Client: How does a binder cover a patch of oily side chains while also satisfying the charged and polar groups around it? That is the problem on this mostly helical site of a type II toxin-antitoxin system RelE family toxin from Sutterellaceae.

The target sequence: MATPVYQVSFSPEFEEKFNSLPVDIQAAAGKAIQKLLQGLHTSIRLHRYASVQPPYWVFDALSNHSYQISCRREENTFTLLDIGTHKQIEKRSRK

The starting minibinder, 86 residues long: SIEEEIKAGLILVRIFKSMLRYLMHRANKKQIKKADKYIRILSEIQKKFKGYLNKGEGTRAEKIQTLKDLLAVLEAIRQLKKAVDQ

Structure prediction before any mutation:
């Protein structure tokens, strides 16, 4: 059985939002992204949010659940799309 | 652990180098020089981090100082981005 190799890329939209955040939030997000790549997906509450169309994947950037990162998942490759509160991500995901 | 902090720091280096290169497309000449300087600083931090993780280099004090250096340059980059966006 092969051990999964996870990969991540950063969308321009994610980079813009990320770079506007306070440094402590950015550091916590870096740790969450590290956990995503390590396969520690339960600890960051990686899950599919299907209450909107199209559905997206999301995980916690902070342990207190106040900031989340949304992503598109294709097998073991994640494209990070947005970072913000649950409401901010949901609002921006609607068109 | 300090090793986990360094691994997270490498992710931040990737994000901020990419942002700086994108930002340079809309920055003035003085701002481009600052962005280029910050890219060089991030590259040196990245080299140190890889040495700490892959070659067993560095004392604990050196690792902590490099993490502090990272945080300082990230704040400088945030200020540069604000200036470019105005």
């Amino acid at each position: 059985m092969a051990t999964p190799v996870y990969q991540v890329s950063f969308s321009p939209e994610f980079e813009e939002k990320f770079n506007s955040l306070p440094v402590d939030i950015q550091a916590a997000a870096g740790k969450a992204i590290q956990k995503l790549l390590q396969g520690l997906h339960t600890s960051i509450r990686l899950h599919r949010y299907a209450s909107v169309q199209p559905p997206y994947w999301v995980f916690d950037a902070l342990s207190n659940h106040s900031y989340q990162i949304s992503c598109r998942r294709e097998e073991n490759t994640f494209t990070l799309l947005d970072i913000g509160t649950h409401k901010q991500i949901e609002k921006r995901s609607r068109k | 652990s300090i090793e986990e902090e360094i691994k997270a720091g490498l992710i931040l280096v990737r994000i901020f180098k990419s942002m700086l290169r994108y930002l340079m497309h809309r920055a003035n000449k003085k701002q481009i020089k600052k962005a280029d300087k910050y890219i060089r600083i991030l590259s040196e931090i990245q080299k140190k981090f890889k040495g700490y993780l892959n070659k067993g280099e560095g004392t604990r004090a050196e690792k902590i100082q490099t993490l502090k250096d990272l945080l300082a340059v990230l704040e400088a980059i945030r200020q540069l981005k604000k200036a470019v966006d105005q």

Consultant: The binder lays its first helix across the patch, with its third helix along one edge. Every structure and outcome we discuss is a computational prediction, so nothing about binding is measured. Each round is compared with the parent, the best design up to that point.

Client: What happens with arginine in place of Phe16, on the binder's first helix?

Consultant: Phe16 rests against the target's Phe18 and Gln26. With the swap, the modelled interface deteriorates. The binder has no reliable placement, so new contacts can't be read, but a long, charged side chain may sit poorly beside the target's aromatic ring.

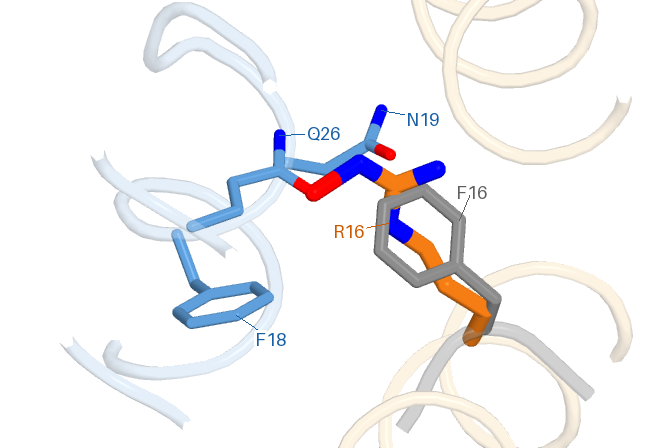
Arginine (orange) in place of binder Phe16 (gray), with target Phe18, Asn19 and Gln26 in blue. The close-ups each come from a single predicted structure, whose polar contacts are dashed; the text counts only contacts that most of the models share.

Client: And lysine in place of Ile11, on the same helix?

Consultant: Ile11 lies against the target's Ile33 and Gln34. The modelled interface deteriorates, and the binder's position becomes uncertain. Burying a charge against hydrophobic surface is the likely cost.

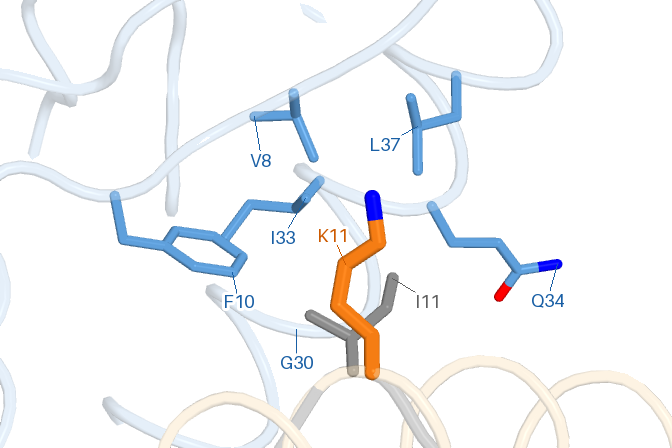
Lysine in place of binder Ile11, overlaid on the parent's pose, with target Phe10, Ile33, Gln34 and Leu37.

Client: What about serine in place of Glu4?

Consultant: Glu4, near the start of the first helix, only grazes the target's Gln34. Here the modelled interface deteriorates, leaving no dependable pose. That faint contact doesn't explain the result, though serine's weak preference for helices might contribute.

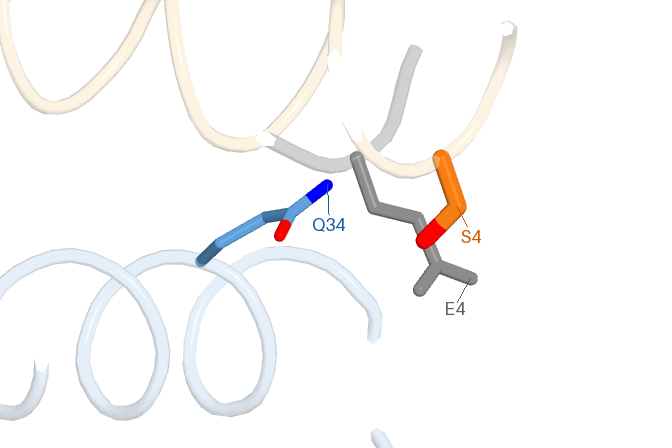
Serine in place of binder Glu4, with target Gln34.

Client: How does phenylalanine in place of Leu12 fare?

Consultant: This first-helix leucine touches the target's Phe18. The swap makes the modelled interface deteriorate, so the starting design remains the parent. No trustworthy pose emerges; perhaps the rigid ring is too bulky for the space.

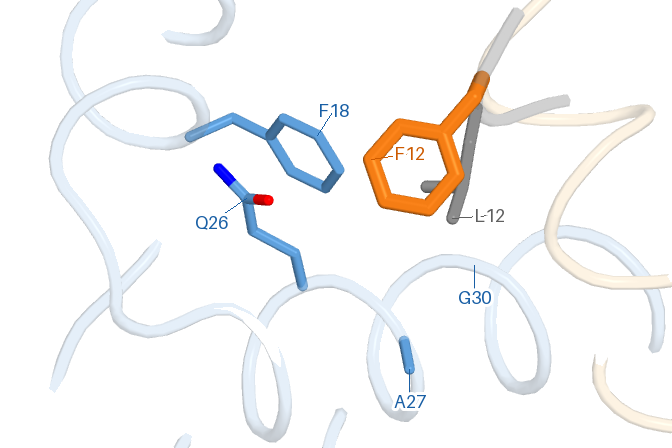
Phenylalanine in place of binder Leu12, with target Phe18, Gln26, Ala27 and Gly30.

Client: And arginine in place of Tyr22?

Consultant: Tyr22, farther along the first helix, has no lasting contact with the target. The modelled interface improves greatly, and this variant becomes the parent. Arg22 leans on the target's Pro12 and forms a salt bridge with its Glu15, while binder Arg26 gains one with target Glu16. Positive charge appears to suit this acidic edge.

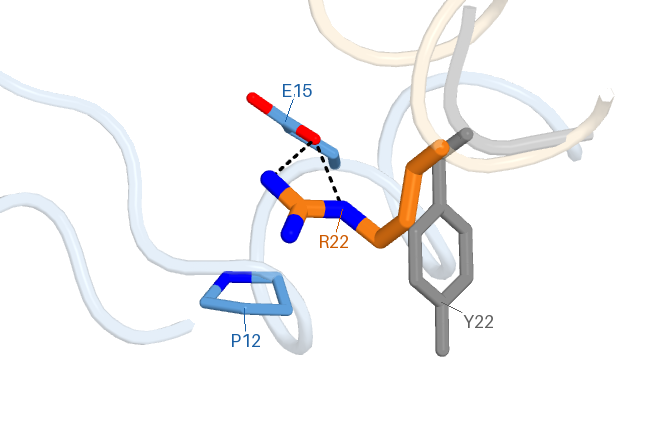
Arginine in place of binder Tyr22, with target Pro12 and Glu15.

Client: What does asparagine in place of Ile15 do?

Consultant: Ile15, midway along the first helix, nestles against the target's Phe10 and Phe18. The modelled interface deteriorates sharply, with no settled placement. An amide needs hydrogen-bond partners, which those rings probably cannot supply in exchange for the water it loses.

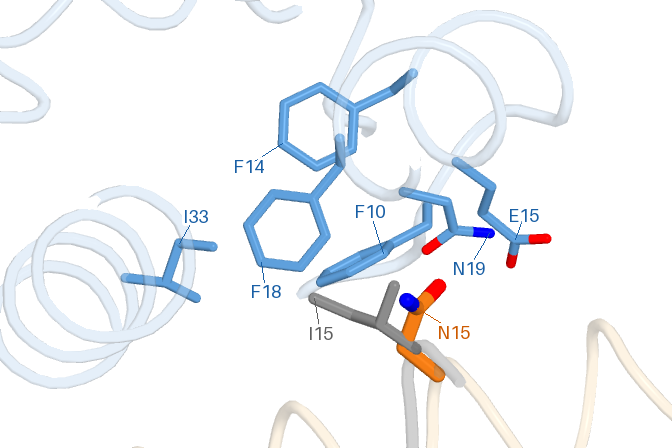
Asparagine in place of binder Ile15, with target Phe10, Phe14, Phe18 and Ile33.

Client: Suppose we have phenylalanine in place of Met19, together with threonine in place of Ile77?

Consultant: Met19, on the first helix, touches the target's Asn19; Ile77, on the third, makes no consistent contact. The modelled interface improves markedly, and both swaps carry forward. Phe19 spreads over target Glu15, Glu16 and Asn19, while Thr77 just brushes Asn19. Elsewhere, binder Ile11 reaches target Leu37, and binder Arg78 rests on target Leu21 and hydrogen-bonds to its backbone. The ring's broad coverage may help, but this round can't assign credit to either swap.

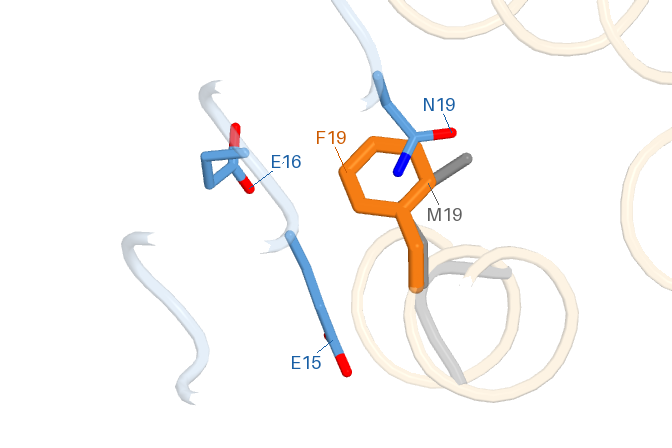
Phenylalanine in place of binder Met19, with target Glu15, Glu16 and Asn19.

Client: What about arginine in place of Ser18?

Consultant: Ser18, on the first helix, hydrogen-bonds to the target's Glu15. The modelled interface deteriorates badly. Arg18 finds no stable partner, and other contacts vanish: binder Glu5 with target Lys31, binder Lys81 with target Ser20, and binder Arg78's packing against target Leu21. Arginine may be too long here, disturbing the fit despite the acid nearby.

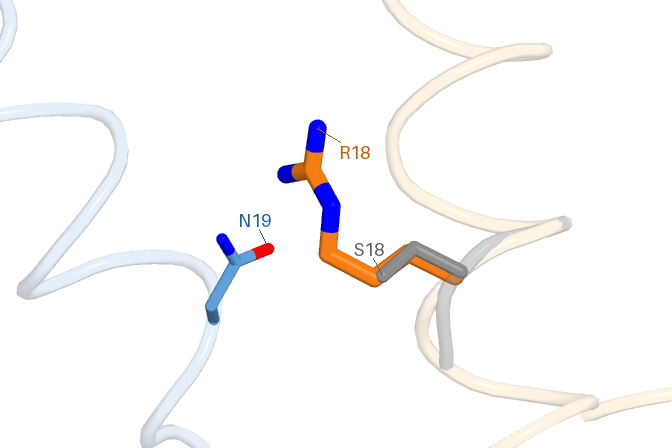
Arginine in place of binder Ser18, with the parent overlaid on the new pose and target Asn19 shown.

Client: And tyrosine in place of Glu4?

Consultant: In this parent, Glu4 skims the target's Gln34 and Gln38. The modelled interface is essentially unchanged, so glutamate stays. Tyr4 lies against target Lys31, Gln34 and Lys35 and hydrogen-bonds to the Lys31 backbone. These added contacts at the rim may only repay the cost of immobilizing the side chain and displacing water.

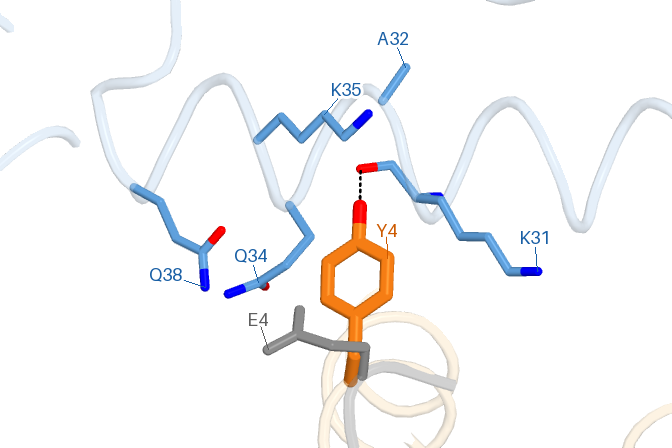
Tyrosine in place of binder Glu4, with target Lys31, Gln34, Lys35 and Gln38.

Client: How about arginine in place of Phe19, plus methionine in place of Arg78?

Consultant: Phe19 covers the target's Glu15, Glu16 and Asn19, while Arg78, on the third helix, touches target Leu21 and bonds to its backbone. Together the swaps make the modelled interface deteriorate severely, and the pose is unresolved. Losing the flat ring could matter, as could methionine's inability to donate that hydrogen bond; their effects can't be separated.

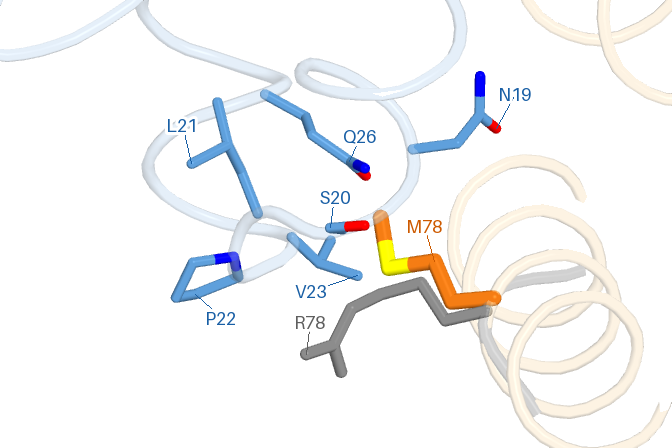
Methionine in place of binder Arg78, overlaid on the parent's pose, with target Ser20, Leu21, Pro22 and Val23.

Client: What comes of tyrosine in place of Ile11?

Consultant: Ile11 now sits among the target's Phe10, Ile33, Gln34 and Leu37. The modelled interface deteriorates steeply, and the binder can't be placed with confidence. A large ring tipped with a hydroxyl probably fits this mostly hydrophobic hollow poorly.

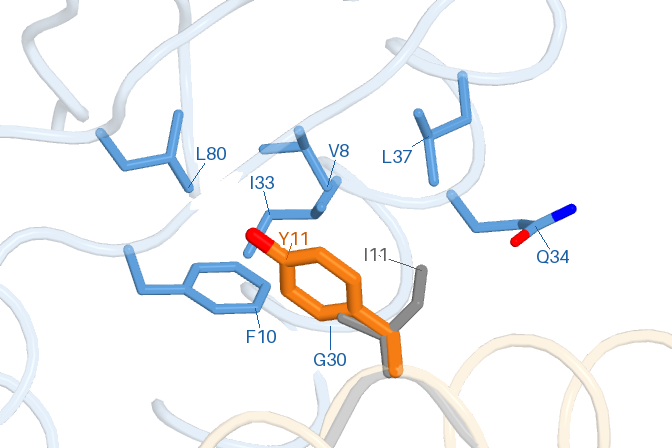
Tyrosine in place of binder Ile11, overlaid on the parent's pose, with target Phe10, Ile33, Gln34 and Leu37.

Client: And glutamate in place of Leu74, on the third helix?

Consultant: Leu74 meets the target's Val23. In this round the modelled interface deteriorates. Glu74 makes only glancing contact with target Val23 and Gln26, presumably because a carboxylate prefers water to a valine's methyl groups.

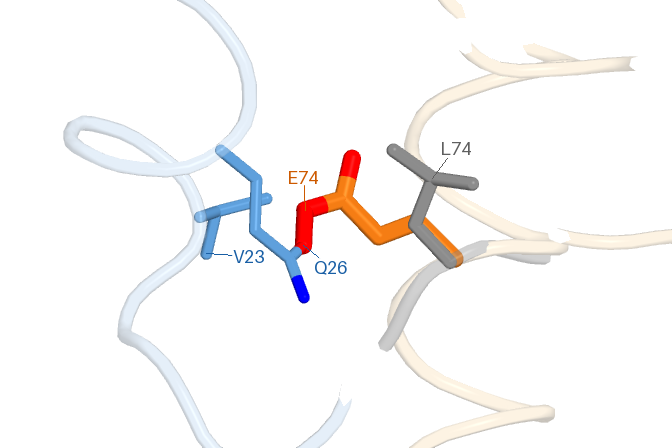
Glutamate in place of binder Leu74, with target Val23 and Gln26.

Client: What happens with valine in place of Ser18?

Consultant: The parent's serine donates its hydrogen bond to target Glu15. With valine, the modelled interface deteriorates greatly. Val18 still touches Glu15 but has no hydroxyl to offer. Since arginine also loses this bond, a small donor seems to be what fits.

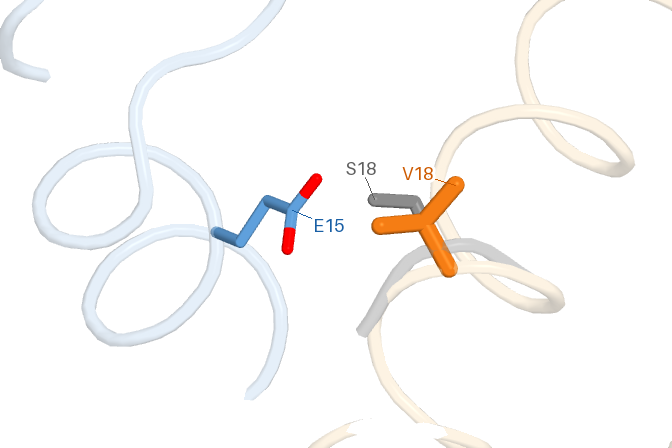
Valine in place of binder Ser18, with target Glu15.

Client: And methionine in place of Ile11?

Consultant: That replaces the side chain touching target Phe10, Ile33, Gln34 and Leu37. The modelled interface deteriorates substantially. Met11 reaches target Gly30 and keeps the other neighbors except Leu37, while binder Arg78 stops resting on target Leu21. Taken with lysine and tyrosine, this suggests that isoleucine's compact, branched shape matters as well as its hydrophobicity.

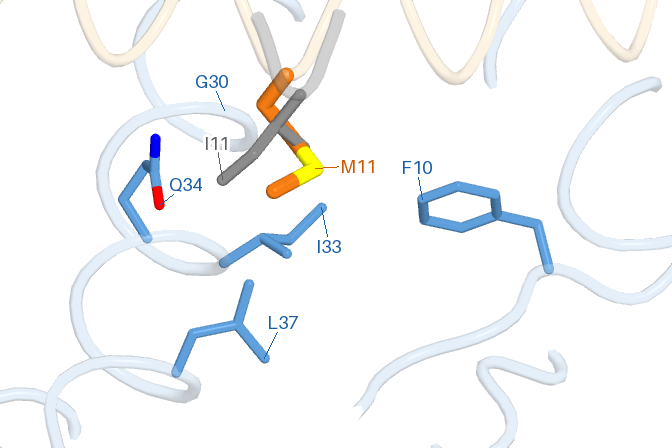
Methionine in place of binder Ile11, with target Phe10, Gly30, Ile33, Gln34 and Leu37.

Client: What about phenylalanine in place of Leu12, combined with lysine in place of Arg22?

Consultant: Leu12 contacts the target's Phe18, and Arg22 engages its Pro12 and Glu15. The modelled interface deteriorates by a wide margin. Phe12 touches target Phe18, Gln26, Ala27 and Gly30; Lys22 keeps the salt bridge but loses Pro12. Binder Ile11, Phe16 and Arg78 lose their packing against target Leu37, Gln26 and Leu21, respectively. The ring may wedge the surfaces apart, consistent with its earlier result alone, but lysine's share is unknown.

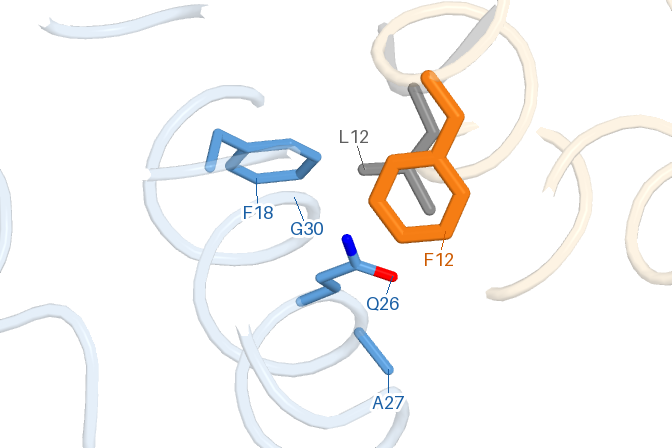
Phenylalanine in place of binder Leu12, with target Phe18, Gln26, Ala27 and Gly30.

Client: How does alanine in place of Phe16 fare?

Consultant: Phe16 now lies against the target's Phe18, Asn19 and Gln26. The modelled interface improves, making this the new parent. Ala16 has only slight contact with target Asn19, so its own contacts don't explain the gain. Removing bulk may let neighboring side chains settle, which arginine here would not allow.

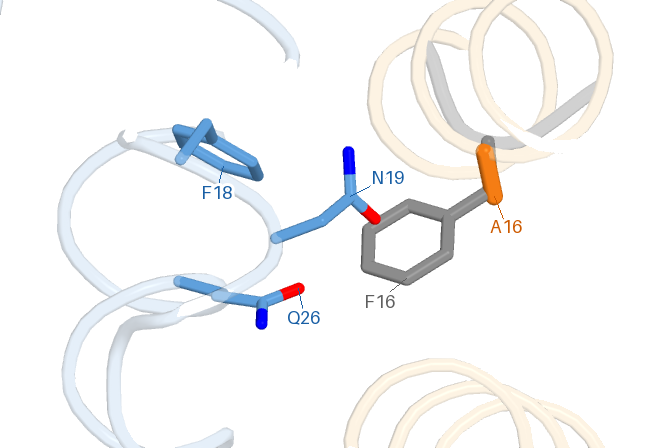
Alanine in place of binder Phe16, with target Phe18, Asn19 and Gln26.

Client: And arginine in place of Ile32?

Consultant: Ile32, on the second helix, has no persistent target contact. The modelled interface holds about steady, and the parent is kept. Arg32 finds no partner on the target either, probably because it lies too far away.

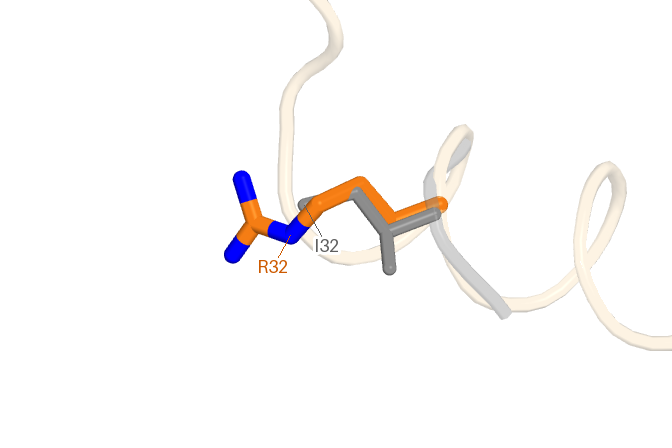
Arginine in place of binder Ile32, with no target residue near enough to show.

Client: Which design comes out best overall?

Consultant: The one with alanine in place of Phe16, phenylalanine in place of Met19, arginine in place of Tyr22 and threonine in place of Ile77. Its modelled interface improves greatly on the start and is predicted with confidence.

Its sequence: SIEEEIKAGLILVRIAKSFLRRLMHRANKKQIKKADKYIRILSEIQKKFKGYLNKGEGTRAEKIQTLKDLLAVLEATRQLKKAVDQ

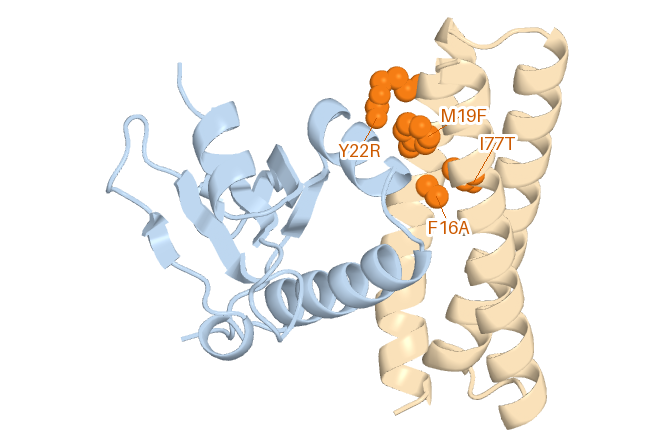
The whole final complex, with the target pale blue, the binder pale orange and side chains that differ from the start as orange spheres.

Client: So what does this target want from a binder?

Consultant: The predictions favor a helix with a branched aliphatic core: binder Ile11 against target Ile33, Gln34 and Leu37, Leu12 against target Phe18, and Ile15 against target Phe10 and Phe18. Beside that core, they prefer a small residue at binder position 16 and serine at 18 to hydrogen-bond with target Glu15.

At the acidic edge, they favor binder Arg22 and Arg26 paired with target Glu15 and Glu16. Binder Phe19 covers the adjoining surface, though its support comes only from paired swaps. At the other end, binder Glu5 pairs with target Lys31. From the third helix, hydrophobic Leu74 covers target Val23, Arg78 bonds to the backbone of target Ser20 and Leu21, and Lys81 bridges to target Glu16.

The predictions disfavor charge at binder positions 11, 16 and 74, an amide at 15, rings at 11 or 12, methionine at 11, serine at 4, and losing the hydroxyl at 18. Overall, they favor close fit and matched chemistry over simply touching more of the target.